Nanobody variants against a DUF3368 domain-containing protein

The target is a DUF3368 domain-containing protein from Methanosarcinales, and the sequence used may be one domain of it. The binding site is a mostly helical surface, with adjoining loops and strands, that mixes hydrophobic and charged side chains.

Target sequence: MIISDSSTLILLTKSDLIEKFLSNLTLTIPETVYDETVRKGIENGKLDAYLIEKIVRDGKIQVKQSKTDSLKKIQGFFNIHCGESDAIALCMDYNAEYLLCDDKKAINTCRVLGIRFVTAIDILLAMSIKGTISNDEANTALDHLDEFGWYNIELIRKIRGEIND

Starting nanobody: QVQLQESGGGLVQAGGSLRLSCAASGSLRLVYEEGWYRQAPGKEREFVAAIIYYGETNYADSVKGRFTISRDNAKNTVYLQMNSLKPEDTAVYYCAVRRPLFPPTEYWGQGTQVTVSS

This is the structural model for those sequences.
């Protein structure tokens, strides 16, 4: 089972990577992530929310609820946002293979808990190396991640060098 | 493909210092994160410190302010400077490397013993 928080799900959608990424796998999100990315996004007229809603309807993204006890434990020990707490709690409930996560505080929580994590840039680079996307597609996706994400400039430069290498 | 070799462990008195080294060999083109973990007898392995390839560092609360992680890119080596050592720091210390691939690939060293006497 592969689980995502809101930040990585939105970044994959804004960078046009989400559909190719999901071509051979199913993603799972907690109910709070669905609320944040789909329900609230549609209320605010966000185009990426309509795409995510369609992907959920198509069965490529499954929505699940974390156990209350797991969520309370995470929130009691770590200072992270509710959506990230819910995604981490769901990882523990289902023994997830990976968490898709870009939030620094949530990533550090994953290190402490021994949860494997993957960022949107990790996914971009992996797809580029495997040839799932062209160099032009990868550079365009990186431009979108740079625009919509809060990535360090040295990271963007390094990844662009790897794409074009 | 990646081989990690820890060194610098040993016996030290409480309040003392040690510097651990992790030398990496093999194909490390896309190392995203390097880190130190430790395991005391009868306990689970726990996170100690991490360094991202662009220099950002993270520490477990139990070692923050006492331990410093650093990297020498020319030697392909990561260091853990351990100061103000306590008996509770006694453990086998493992070096780990993560590459930013999907799925991510993890490599672990064989470990080095650190013993802090009272």
């Amino acid at each position: 089972m592969i689980i995502s928080d809101s930040s990585t799900l939105i970044l994959l959608t804004k960078s046009d990577l989400i559909e190719k990424f999901l071509s051979n796998l199913t993603l799972t999100i907690p109910e709070t992530v669905y609320d944040e990315t789909v329900r609230k996004g549609i209320e605010n007229g966000k185009l990426d929310a309509y795409l995510i809603e369609k992907i959920v309807r198509d069965g490529k993204i499954q929505v699940k609820q974390s156990k209350t006890d797991s969520l309370k434990k995470i929130q009691g020990f770590f200072n992270i946002h509710c959506g990230e707490s819910d995604a981490i709690a769901l990882c523990m409930d289902y023994n997830a293979e990976y968490l898709l996560c870009d939030d620094k505080k949530a990533i550090n929580t994953c290190r402490v808990l021994g949860i494997r994590f993957v960022t949107a840039i990790d996914i971009l680079l992996a797809m580029s190396i495997k040839g799932t996307i062209s160099n032009d597609e990868a550079n365009t996706a990186l431009d979108h991640l740079d625009e919509f994400g809060w990535y360090n400039i040295e990271l963007i430069r390094k990844i662009r060098g790897e794409i074009n290498d | 493909q990646v081989q990690l070799q820890e060194s610098g462990g040993g016996l030290v008195q409480a309040g003392g210092s040690l510097r651990l080294s992790c030398a990496a060999s093999g194909s490390l083109r896309l190392v995203y994160e390097e880190g130190w973990y430790r395991q005391a007898p009868g306990k689970e392995r726990e996170f100690v410190a991490a360094i991202i390839y662009y220099g950002e560092t993270n520490y477990a609360d139990s070692v923050k302010g006492r331990f410093t992680i650093s990297r020498d890119n020319a030697k392909n080596t990561v260091y853990l400077q351990m100061n103000s050592l306590k008996p509770e720091d006694t453990a086998v210390y493992y070096c780990a490397v993560r590459r930013p691939l999907f799925p991510p690939t993890e490599y672990w060293g064989q470990g080095t013993q650190v013993t802090v006497s009272s």

Residues are numbered sequentially along each chain, not by an antibody scheme. All structures and binding effects described here, however reasonable they seem, are computed and not measured. Each variant is made from the running best and compared with it.

1. With R98->Y and F102->W, both in CDR3, the variant ranks level with the starting design, which remains the running best. The tyrosine keeps the arginine's contact with target F117 and adds a hydrogen bond to its backbone. The tryptophan lies against target F21, L25 and Y98, as the phenylalanine does, but exchanges V118 for I2. Binder E56 loses its packing against target K104. Both positions appear to accept these large aromatic side chains, although opposing effects could cancel.

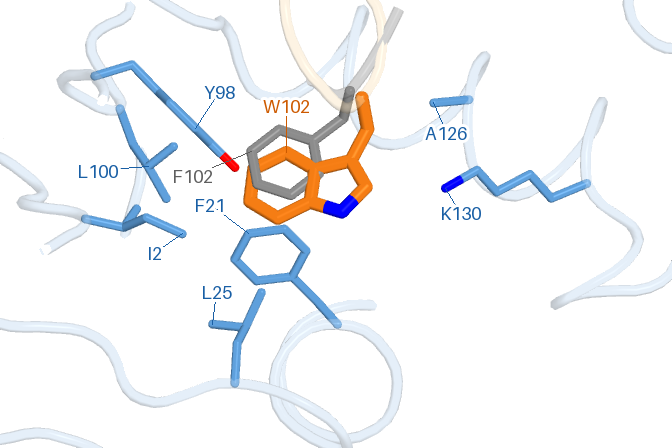
F102->W among target I2, F21, L25 and Y98, with the old side chain in gray, the new one in orange and target residues in blue. Here and below, any dashes link polar atoms that lie close in one sampled model; only those that persist from model to model count as bonds in the text.

2. Y54->E in CDR2 leaves the ranking essentially unchanged and is not kept. Glutamate rests against target N152 and L155 just as tyrosine does, suggesting that these contacts do not need an aromatic ring.

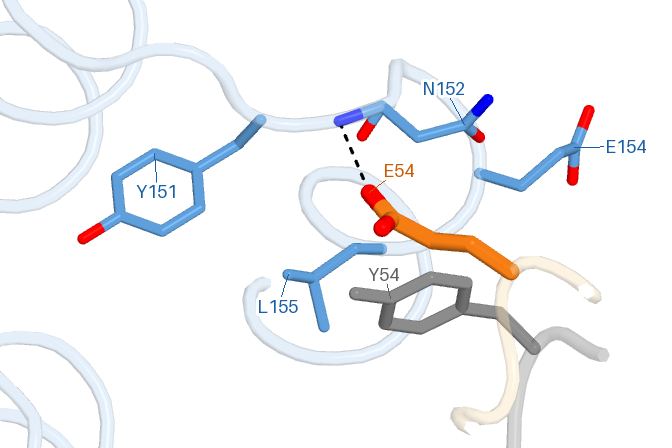
Y54->E beside target Y151, N152, E154 and L155.

3. P103->L in CDR3 is expected to give a weaker binder and is discarded. The proline sits against target Y98, whereas the leucine variant cannot be placed reliably on the target, so its contacts are unknown. Proline restricts the backbone and may hold the loop in a shape that presents the neighbouring binder residues F102 and P104.

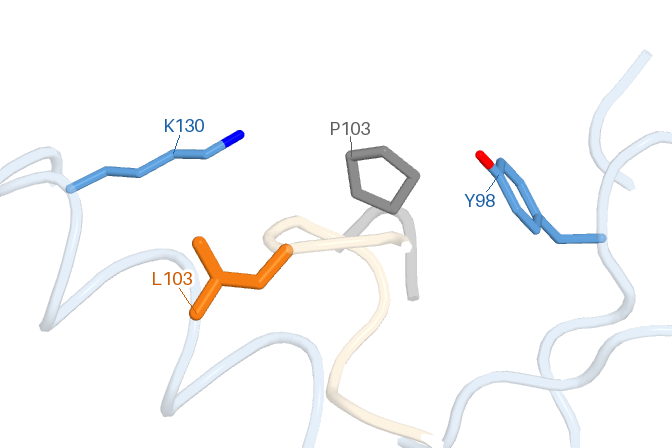
P103->L near target Y98 and K130, with the variant laid onto the earlier design's pose.

4. The CDR3 change L101->G ranks higher and becomes the running best. Leucine only grazes target A126 and I129, and glycine makes similarly light contact with D122 and A126. Elsewhere, binder I52 comes to rest against target R111. The leucine seems to contribute little, and removing its side chain may let the loop settle more easily against this helix.

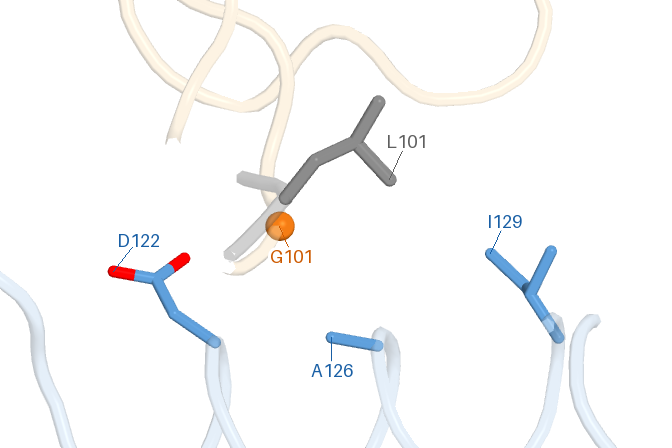
L101->G near target D122, A126 and I129.

5. Shortening a CDR3 acid, E106->D, makes no clear difference to the ranking, and E106 stays. Either residue forms a salt bridge with target R116, so the pairing apparently tolerates both lengths. Binder I52 loses its contact with target R111 at no evident cost.

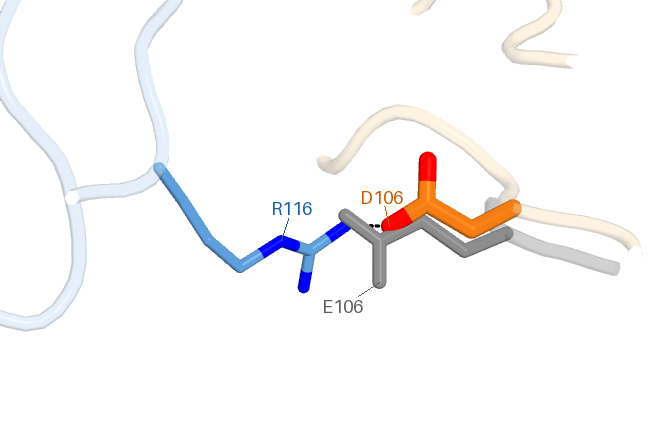
E106->D opposite target R116.

6. A variant combining L30->I in CDR1 with Y59->H in CDR2 ranks about the same, and neither change is retained. Leucine contacts target E162, while isoleucine also reaches K158 and I159. At position 59, the tyrosine's marginal contact with target N108 disappears with histidine, and binder I52 again loses target R111. The wider contact at position 30 brings no net gain in this combination.

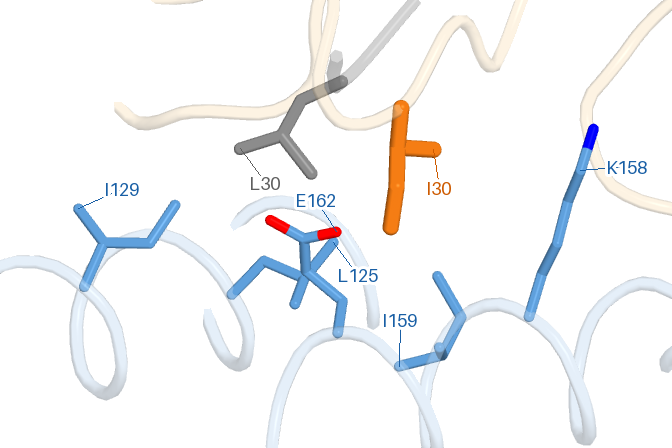
L30->I beside target K158, I159 and E162.

7. Y54->E, now in a design carrying G101, is expected to make a stronger binder and becomes the running best. Here the tyrosine lies against target L155 and K158, while the glutamate merely brushes N152. These reduced contacts do not explain the gain. The contrast with variant 2 suggests that the effect depends on the rest of the design or its pose.

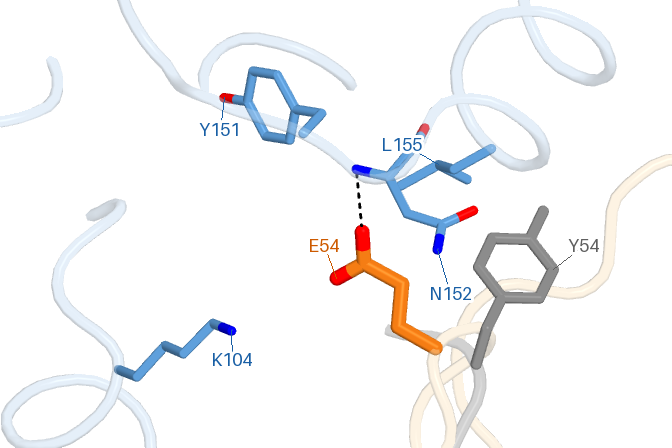
Y54->E near target K104, Y151, N152 and L155, with the old binder laid onto the new pose.

8. V31->Y in CDR1 ranks alongside the running best and is set aside. Neither side chain makes lasting contact with the target, which probably explains why the extra bulk matters little. Binder Y53 gains contact with target K158, while binder L30 loses its packing against target E162.

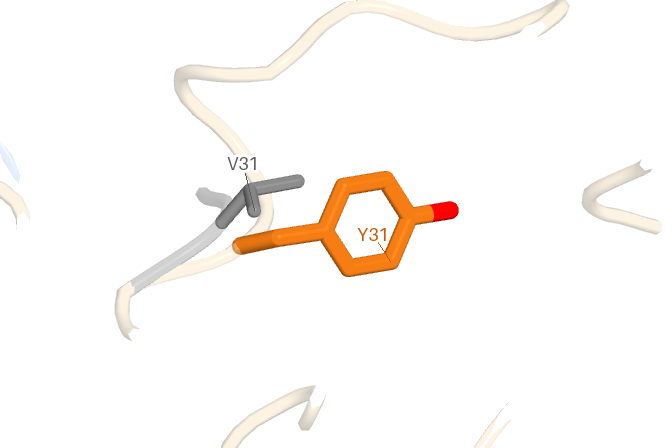
V31->Y, with no target residue close enough to be drawn.

9. R98->I in CDR3 ranks far lower, so the arginine stays. In the running best it lies against target F117, donates a hydrogen bond to that residue's backbone and forms a salt bridge with target D122. Isoleucine sustains none of these interactions. Binder A50 and E56 also lose their packing against target R111 and K104, respectively, and a new salt bridge from binder E54 to target K104 does not compensate. Since the tyrosine of variant 1 keeps the F117 contact, the position probably needs a side chain with reach and a polar tip, which the short, branched isoleucine lacks.

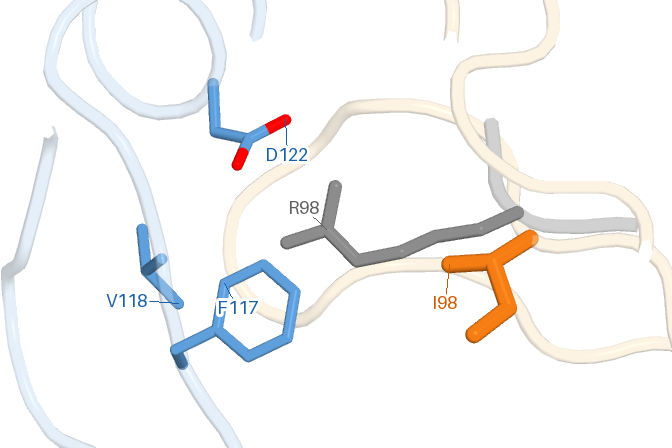
R98->I beside target F117, V118 and D122.

10. Together, the CDR1 changes Y32->L and E33->D are expected to yield a stronger binder, and both are carried forward. The tyrosine contacts target L155, whereas the leucine lightly touches T119, I121 and D122. Aspartate preserves the glutamate's salt bridge with target R111, and binder L30 gains contact with target I159. The smaller side chains may let CDR1 fit better, but neither change can be credited alone.

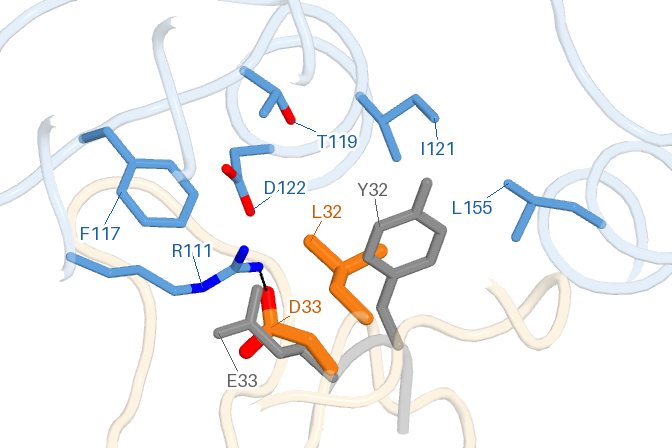
Y32->L and E33->D with target R111, T119, I121, D122 and L155.

11. Repeated on the updated running best, V31->Y has no appreciable effect on the ranking and is not adopted. Both residues again stay clear of the target. Binder R98 loses its hydrogen bond to the backbone of target F117, which suggests that this bond alone is dispensable.

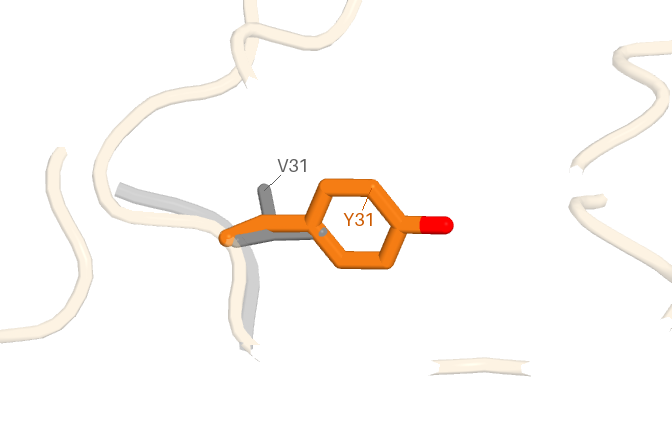
V31->Y in the updated design, with no target residue near enough to be drawn.

12. The reversal E54->Y ranks about equal to the running best, which keeps E54. Glutamate contacts target N152, while tyrosine returns to L155 and K158, and binder R98 again loses its hydrogen bond to target F117. Taken with variants 2 and 7, this indicates that glutamate's advantage here is not consistent.

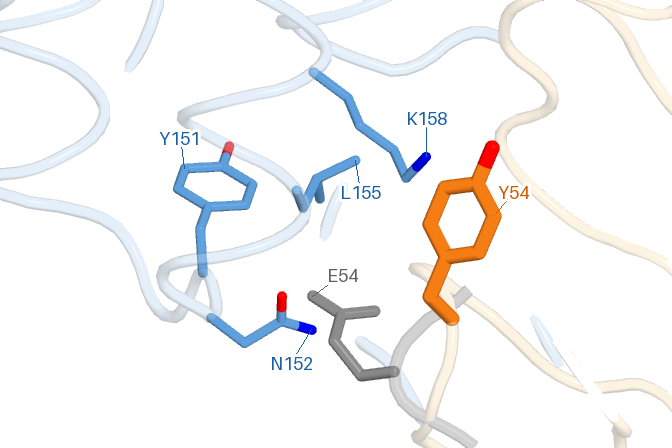
E54->Y near target Y151, N152, L155 and K158.

13. With Y59->L in CDR2, the expected binding strength is about the same, and Y59 is retained. Both side chains only skim target N108, consistent with a peripheral position.

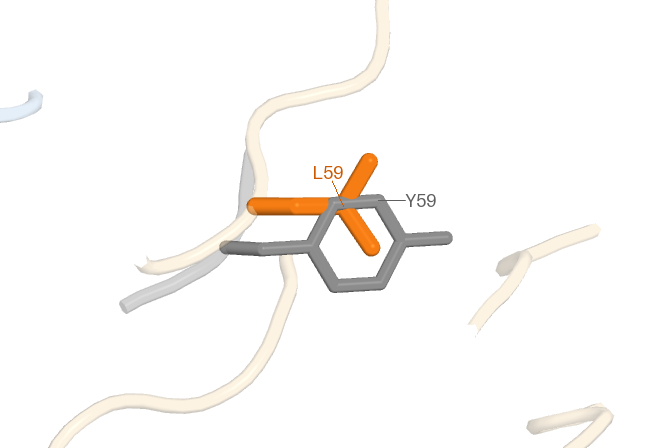
Y59->L, with no target residue close enough to be drawn.

14. L32->H in CDR1 ranks neither clearly higher nor lower, and L32 remains. Histidine gives up the leucine's faint contacts with target T119, I121 and D122. Binder L30 trades target I159 for G161, and binder V31 picks up target K158 and I159. The loop appears to redistribute its contacts without net benefit.

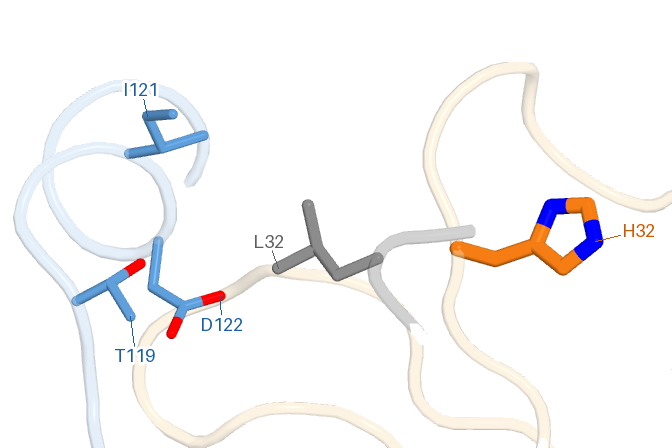
L32->H near target T119, I121 and D122.

15. I52->D in CDR2 ranks higher and becomes the running best. Isoleucine is only loosely in contact with target K104 and R111, whereas aspartate forms a salt bridge with K104. Binder E54 also gains a salt bridge with target K104 and a hydrogen bond to the backbone of target N152, while binder R98 loses its hydrogen bond to target F117. Replacing a poorly used hydrophobic group with a counter-charge for the lysine is the likely source of the gain.

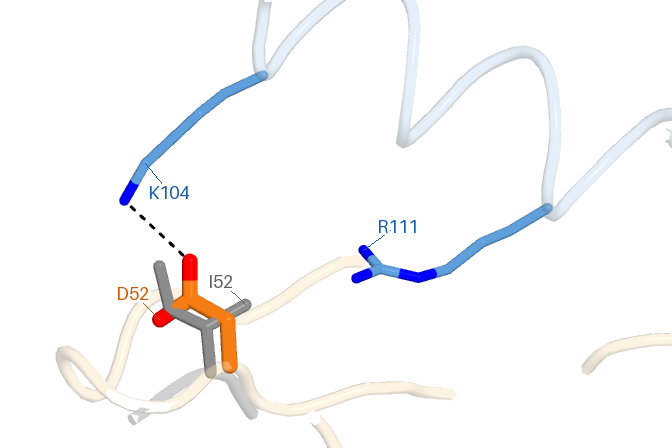
I52->D beside target K104 and R111.

The best design overall carries Y32->L, E33->D, I52->D, Y54->E and L101->G. It ranks far higher than the starting nanobody, and its interface is predicted with confidence.

Final nanobody: QVQLQESGGGLVQAGGSLRLSCAASGSLRLVLDEGWYRQAPGKEREFVAAIDYEGETNYADSVKGRFTISRDNAKNTVYLQMNSLKPEDTAVYYCAVRRPGFPPTEYWGQGTQVTVSS

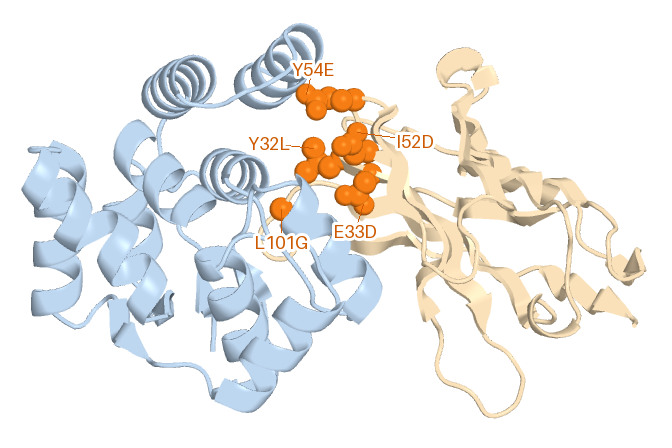
The final complex, with the target in pale blue, the binder in pale orange and the side chains that differ from the start as orange spheres.

For this target, the predictions favor complementary charges combined with a hydrophobic CDR3 tip. Acidic binder residues suit the target's basic helix: D52, E54 and E56 pair with K104, and D33 pairs with R111, against which binder F47 and A50 also lie. Basic binder residues suit the target's acids: R98 pairs with D122 while resting against F117, and R29 and R99 pair with E162, although those last two arginines are never varied.

In CDR3, the predictions support a large aromatic residue at position 102 for the patch formed by target I2, F21, L25 and V118, flanked by proline at 103 against target Y98 and glycine at 101, whose backbone hydrogen bonds to target D122 in the final model. Extra bulk at binder position 31 and the substitutions tried at 59 and 106 offer no predicted benefit. The changes to avoid are leucine in place of binder P103 and, above all, a short hydrophobic side chain such as isoleucine in place of binder R98.